# Mutating a nanobody against a Capnocytophaga DUF2262 domain-containing protein

Target, a DUF2262 domain-containing protein from Capnocytophaga: MKSLQLTDLKKHETLPNSYQVSLAYKGRKVDLILDNYAYSLQQLLETANNLLVSLPDMDSKARRYLAQENIERFNTCREQQQEPTVSEEYLEHAMQLSAIQLFDESIDFYYHLNCDKDYQLIVEVDLLRGYKNPTFRQWFADAQVENKYLKKVTSFLKKVFKGK

Starting nanobody, numbered sequentially along the chain: QVQLAESGGGLVQAGGSLRLSCAASGRTSSLHAMGWFRQAPGKERDFVAGIYLRSGITYYADSVKGRFTITRDNYKNTLYLQMDSLKPEDTAVYYCKGVKIFIAIGLYEEVWGQGTLVTVSS

Predicted structure:
């Protein structure tokens, strides 16, 4: 996979100090978001390029983890839709990486999963022990997208700080 | 993955000052915003002050503007609330809040500290 250069990055429309690039991955578009905090942009870009080398392996491990964590909930949903249950192996291959959010020292992977509606599965990847031994933690969210990439940070922060 | 711990609360006379601290640990680079809230007995938890960590832009409730100052120390991953000219009405449990944004889907996660009690006597 070709290394990313600073010229490949676009500023994020609404979040200051954040950048994005669209990756071609396994015949799909995957959005990579560089969420620059304490690292220089060049340091974060270097981290991103290291991630790209390991991405197929990390994606496979993350999907296996998510399949294990979600197989019972997914099959319950399928039964409610009068659909046959599936194996963990099937679920692992049914999930598709759609976005990556890279922080200074950690990564979030975003996956779509469809049952009665489109669900988001987000796995936090802790790189404390390097790319070969990632630690995973999942978030499950309904795919109700309240703000399409946070059109205005100030409006969003008023919502969060004013409560609910 | 992120944990918050408040400290610096206590008893102080009206007109006095306190400095609250909120130490963040874990995946702290994933936080987009931090802030202070307070809850007086029998009342709802109210916003006090906040900061957007990427830009440093700060926000204050009208009731504390000019008396309270929110700052941060990126090296220590610590948020501060300097409280000056304290009044008995400032008596509350003060909570630190962290916010992580899931940018690709426009959702967010909140994390709260355990709180620190501030009592302002007349």
């Amino acid at each position: 996979m070709k290394s990313l250069q600073l010229t490949d990055l676009k500023k994020h429309e609404t979040l200051p100090n954040s950048y994005q690039v669209s990756l071609a991955y396994k015949g799909r578009k995957v959005d990579l978001i560089l969420d620059n905090y304490a690292y220089s942009l060049q340091q974060l870009l270097e981290t991103a390029n290291n991630l790209l080398v390991s991405l197929p392996d990390m994606d496979s491990k993350a999907r296996r983890y998510l399949a294990q964590e979600n197989i019972e909930r997914f099959n319950t949903c399928r039964e409610q839709q009068q659909e046959p249950t599936v194996s963990e192996e099937y679920l692992e291959h049914a999930m598709q990486l759609s976005a990556i959010q890279l922080f200074d020292e950690s990564i979030d992977f975003y996956y779509h999963l469809n049952c009665d509606k489109d669900y988001q599965l987000i796995v936090e990847v802790d790189l404390l022990r390097g790319y070969k031994n990632p630690t995973f933690r999942q978030w499950f969210a309904d795919a109700q997208v309240e703000n399409k990439y946070l059109k205005k940070v100030t409006s969003f922060l008023k919502k969060v700080f004013k409560g609910k | 993955q992120v944990q918050l711990a408040e400290s610096g609360g206590g008893l102080v006379q009206a007109g006095g000052s306190l400095r609250l601290s909120c130490a963040a640990s874990g995946r702290t680079s994933s936080l987009h915003a931090m802030g202070w809230f307070r809850q007086a007995p029998g009342k709802e938890r109210d916003f006090v002050a906040g900061i957007y960590l990427r830009s440093g832009i700060t926000y204050y409730a009208d009731s504390v503007k000019g008396r309270f100052t929110i700052t941060r120390d990126n090296y220590k991953n610590t948020l501060y609330l300097q409280m000056d000219s304290l009044k008995p009405e400032d008596t509350a449990v003060y909570y630190c809040k962290g916010v992580k944004i899931f940018i690709a889907i426009g959702l967010y996660e909140e994390v709260w500290g355990q709180g620190t009690l501030v009592t302002v006597s007349s």

Every structure and effect on binding described here was computed rather than measured.

1. Introducing arginine 54 to asparagine in CDR2 and lysine 100 to glutamine in CDR3 lowered the binder's predicted affinity. In the parent, here the starting nanobody, Arg54 formed a salt bridge with target Asp35, and Lys100 another with target Asp108. The variant could not be placed reliably on the target. Losing both positive charges may have been the cause, though their effects were not separated.

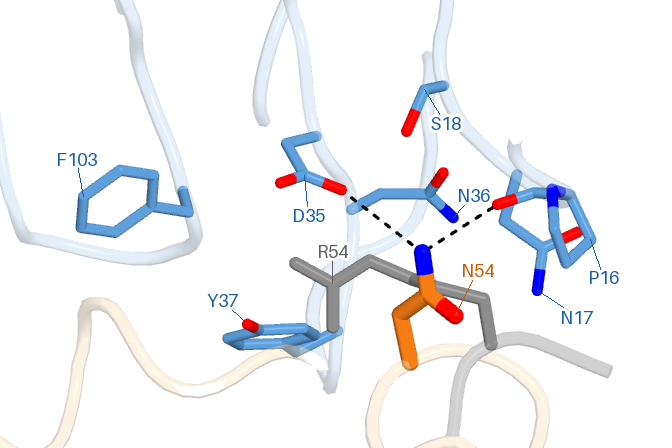
Arginine 54 to asparagine, with the old side chain gray, the new one orange, and target residues including Asp35 and Tyr37 blue. Throughout, dashed lines are the polar contacts of just the one model drawn; the text counts only contacts that most of the models share.

2. The variant with tyrosine 59 to phenylalanine in CDR2 and alanine 104 to valine in CDR3 was predicted to bind far more strongly. Tyr59 had rested against target Phe161, while Phe59 also reached Leu157 and Lys158 on that helix. Val104 kept alanine's contact with target Tyr110, added Ala99 and Tyr149, and made a backbone hydrogen bond with the latter. Both mutations plausibly improved nonpolar packing, and they went forward together in the new parent.

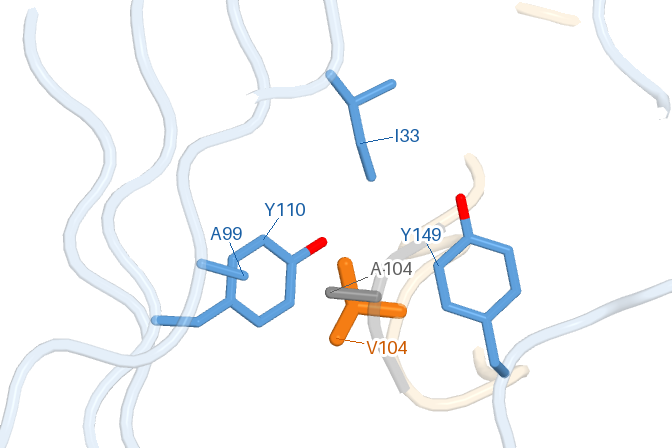
Alanine 104 to valine, with target Ile33, Ala99, Tyr110 and Tyr149.

3. With leucine 107 to aspartate in CDR3, modelled recognition of the target was far poorer than in the parent. Leucine had lain against target Trp139, whereas aspartate only grazed target Phe156. Binder Ser29 and Ser30 also lost packing contacts. A carboxylate is costly to remove from water and probably suited these aromatic surroundings badly, so leucine stayed.

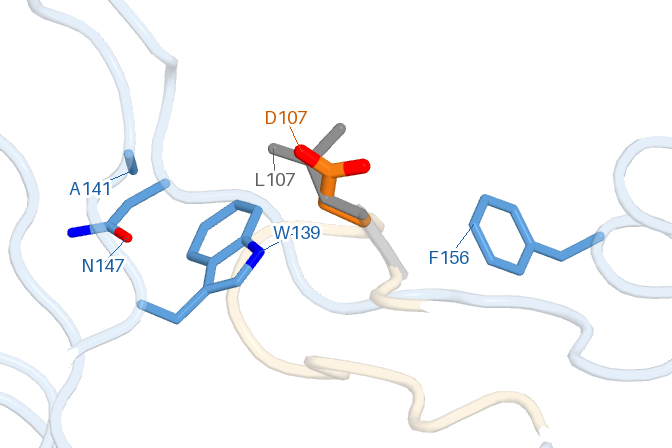
Leucine 107 to aspartate, with target Trp139 and Phe156.

4. The model suggested that isoleucine 51 to serine in CDR2, with isoleucine 101 to leucine in CDR3, left affinity higher than before. Either residue at position 51 only brushed target Phe161, and either at 101 packed against target Phe156 and Leu157. Elsewhere, binder Lys97 gained a hydrogen bond to the backbone of target Val160. These small differences did not clearly explain the gain. The variant became the parent.

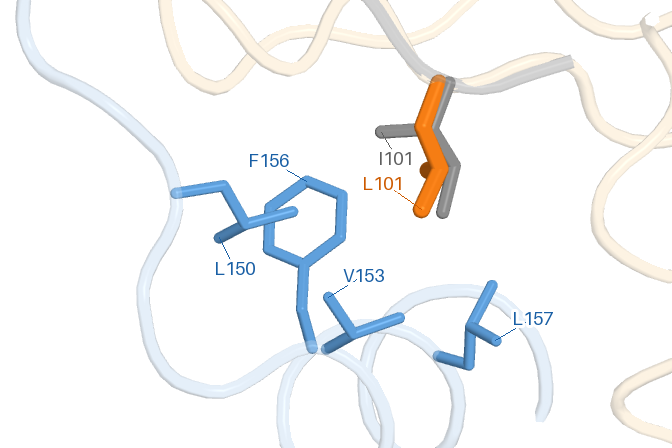
Isoleucine 101 to leucine, with target Leu150, Val153, Phe156 and Leu157.

5. Introducing leucine 101 to isoleucine, a reversal, kept predicted affinity about the same. Isoleucine retained target Phe156 and Leu157, adding contact with target Leu150 and a backbone hydrogen bond to target Gln101. The site seemed to accept either hydrophobic isomer, which pointed to Ser51 as the likelier source of the preceding gain. The parent kept Leu101.

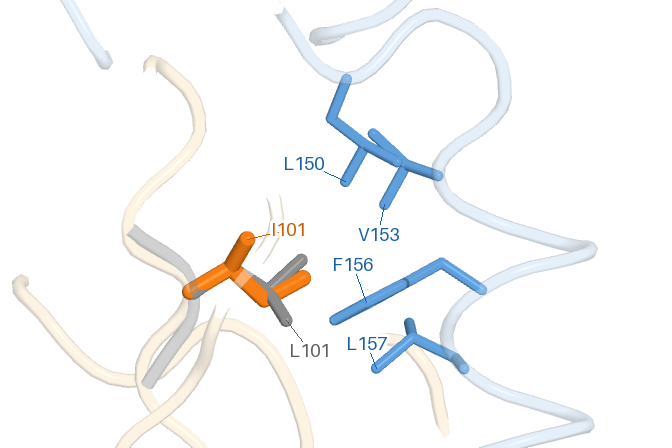
Leucine 101 to isoleucine, with target Leu150, Val153, Phe156 and Leu157.

6. The variant with serine 29 to alanine in CDR1 and phenylalanine 102 to tyrosine in CDR3 was expected to bind much less strongly. Ala29 kept serine's contacts with target Tyr37 and Asp104 and added Phe103. Tyr102, like phenylalanine, sat against target Tyr110, Ile122 and Trp139. The contacts offered little explanation, although removing a hydroxyl near an aspartate or adding one among nonpolar groups could have been costly. Neither mutation was kept.

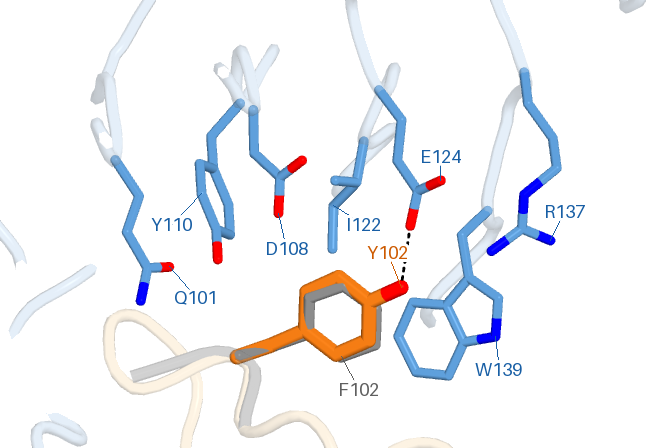
Phenylalanine 102 to tyrosine, with target Tyr110, Ile122 and Trp139.

7. In the serine 30 to isoleucine variant, computed recognition was poorer than in the parent. This CDR1 serine had touched target Phe103, but isoleucine only skimmed target Ser106, Glu124 and Trp139. Binder Ser29 lost its packing, and binder His32 traded a hydrogen bond with target Asp35 for one with Ser106. The bulkier side chain may have displaced the loop, and serine was retained.

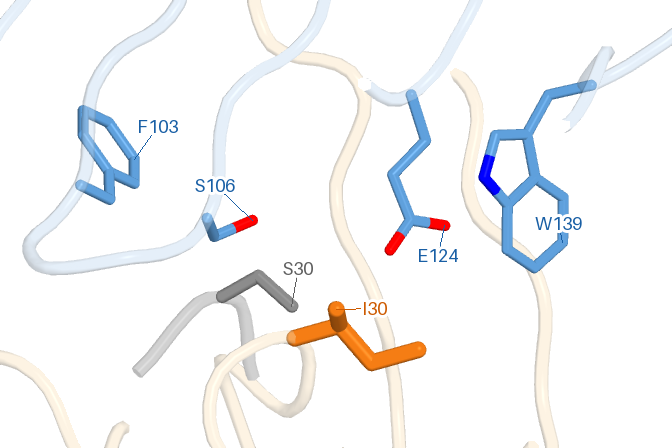
Serine 30 to isoleucine, with target Phe103, Ser106, Glu124 and Trp139.

8. According to the model, glycine 26 to methionine and serine 30 to alanine, both in CDR1, left affinity far lower than before. Gly26 had hardly met target Glu105, while Met26 reached target Arg137. Ala30 lost target Phe103, and binder Ser29 lost target Tyr37. The loop may have depended on glycine's flexibility, serine's hydroxyl or both. The parent was unchanged.

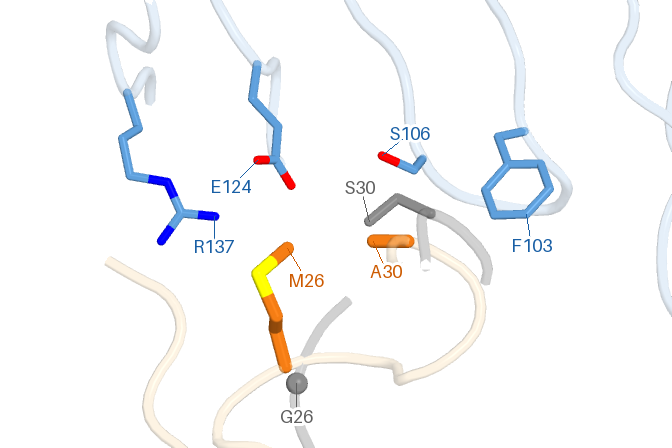
Glycine 26 to methionine and serine 30 to alanine, with target Phe103, Ser106 and Arg137.

9. Introducing arginine 27 to isoleucine into CDR1 raised predicted affinity. In the parent, arginine made only glancing contact with target Glu105, Ser106, Glu124 and Asp126. Isoleucine settled against these residues and Leu128, while binder Ser29 gained a hydrogen bond to the backbone of target Asp104. Despite the acidic neighbours, a close fit apparently mattered more than a loosely placed positive charge. This variant became the parent.

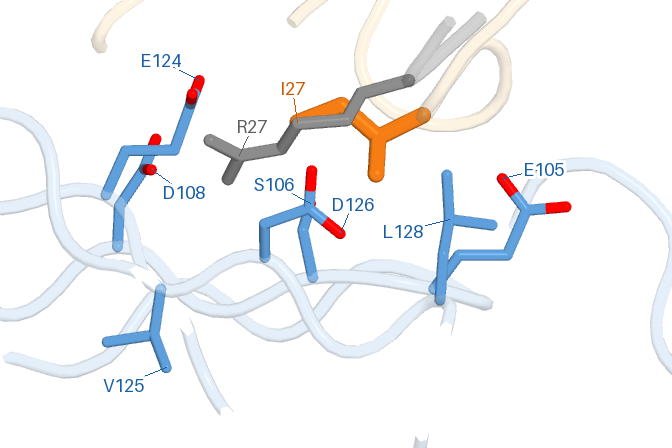
Arginine 27 to isoleucine, with target Glu105, Ser106, Glu124, Asp126 and Leu128.

10. The variant with leucine 53 to phenylalanine in CDR2 and valine 99 to isoleucine in CDR3 was predicted to bind less strongly. Position 53 still met target Tyr37, and Ile99 added target Leu157 to valine's contacts with Val160 and Phe161. However, binder Arg54 stopped packing against target Asn36, and binder Ile103 lost its backbone hydrogen bond to target Gln101. The extra bulk perhaps shifted neighbouring residues, and the pair was dropped.

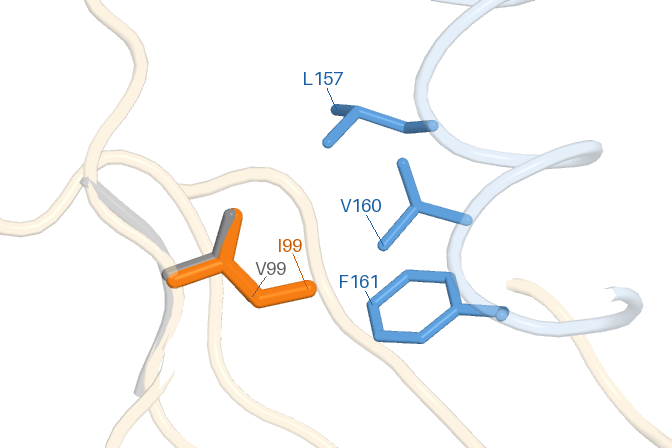
Valine 99 to isoleucine, with target Leu157, Val160 and Phe161.

11. In the leucine 101 to glutamate variant, predicted recognition was far poorer than in the parent. Leucine had nestled against target Phe156 and Leu157, and no dependable binding geometry emerged with glutamate. A site that accepted both leucine and isoleucine probably could not accommodate a charge against this hydrophobic helix face. Leu101 stayed.

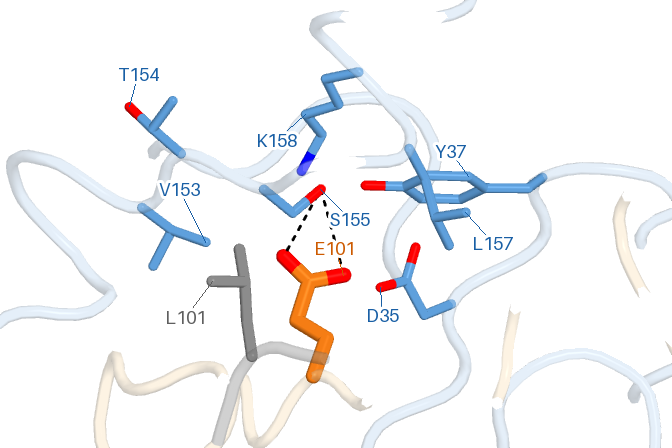
Leucine 101 to glutamate, with target Val153, Thr154, Leu157 and Lys158.

12. The model indicated that glutamate 109 to tryptophan in CDR3 left affinity lower than before. Both side chains leaned on target Trp139, so the large ring found no new partner. Meanwhile, binder Ile27 lost target Leu128, and binder Ser29 lost a hydrogen bond to the backbone of target Glu105. Making room for tryptophan may have disturbed these contacts, and glutamate was kept.

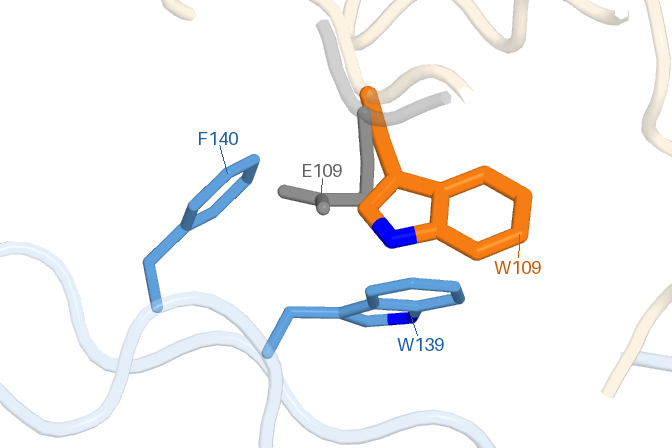
Glutamate 109 to tryptophan, with target Trp139 and Phe140.

13. Introducing arginine 54 to asparagine and phenylalanine 102 to leucine sharply lowered computed affinity. Asn54 still touched target Pro16 and Tyr37 and hydrogen-bonded to the Pro16 backbone, but lacked arginine's salt bridge to Asp35 and hydrogen bond to Asn36. Leu102 lost target Trp139 and scarcely reached Tyr110 and Ile122. Either the missing charge or the missing ring could have been responsible, and the parent stood.

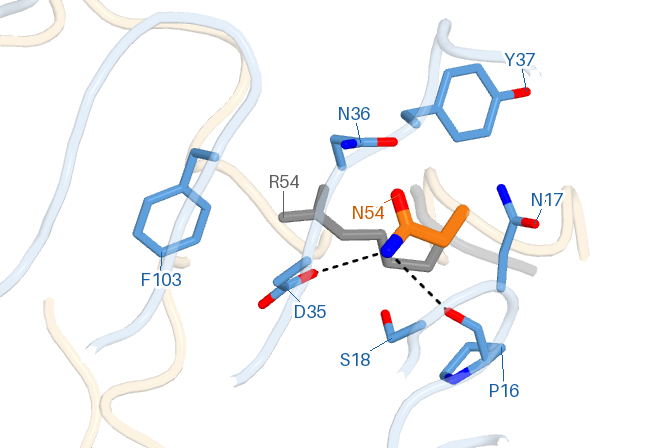
Arginine 54 to asparagine, with target Pro16, Asp35, Asn36 and Tyr37.

14. The variant with arginine 54 to threonine and isoleucine 57 to valine, both in CDR2, was expected to bind far less strongly. Of arginine's target partners, Thr54 kept only Tyr37, and the shorter Val57 lost isoleucine's contact with target Thr154. This again suggested a role for the salt bridge to target Asp35, although Arg54 was never mutated alone. Neither change went forward.

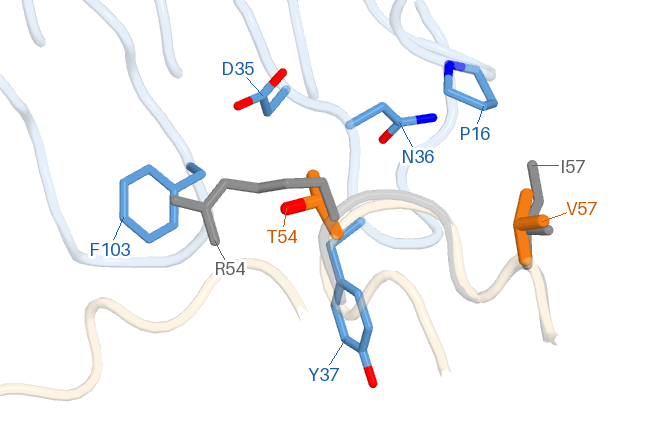
Arginine 54 to threonine and isoleucine 57 to valine, with the parent overlaid on the variant's pose beside target Pro16, Asp35 and Tyr37.

15. With lysine 100 to glutamate and glutamate 109 to histidine, both in CDR3, modelled recognition was much poorer than in the parent. Lys100 had rested on target Phe103 and formed salt bridges with Asp108 and Glu124, while binder Glu109 touched target Trp139. The variant's placement was too uncertain to assign contacts. Repulsion between Glu100 and the target's acids was a plausible cause, though His109 may have contributed. Both mutations were discarded.

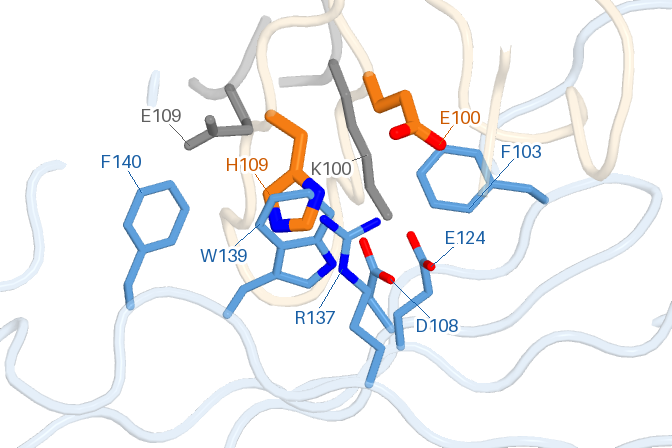
Lysine 100 to glutamate and glutamate 109 to histidine, overlaid on the parent's pose beside target Phe103, Asp108, Glu124 and Trp139.

The best design was variant 9, with a confidently modelled interface and far stronger predicted binding than the starting nanobody. It carried arginine 27 to isoleucine, isoleucine 51 to serine, tyrosine 59 to phenylalanine, isoleucine 101 to leucine and alanine 104 to valine.

Final sequence: QVQLAESGGGLVQAGGSLRLSCAASGITSSLHAMGWFRQAPGKERDFVAGSYLRSGITFYADSVKGRFTITRDNYKNTLYLQMDSLKPEDTAVYYCKGVKLFIVIGLYEEVWGQGTLVTVSS

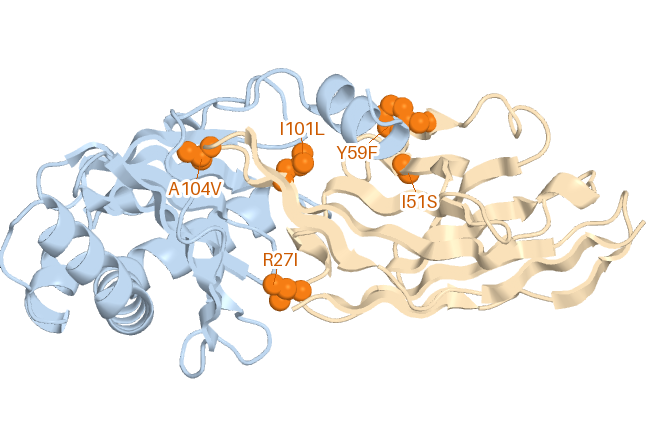
The final complex, with the target pale blue, the binder pale orange and side chains that differ from the start as orange spheres.

Overall, the predictions favored hydrophobic cover for the target helix bearing Phe156, Leu157 and Phe161, supplied by binder Phe59, Val99 and either leucine or isoleucine at 101. They also favored nonpolar binder residues Phe102, Val104 and Leu107 near the target strands carrying Tyr110 and Trp139. Positive charge appeared useful where it formed salt bridges, from binder Arg54 to target Asp35 and from binder Lys100 to target Asp108 and Glu124. Elsewhere in the binder, they preferred a close-fitting isoleucine at 27, serines at 29 and 30, and probably serine at 51. Many of these preferences rested on paired mutations and so remained inferences.

The predictions argued against acids at binder positions 101 and 107, bulky replacements at 30 and 109, and combinations that removed the charge at 54 or 100 or replaced Phe102.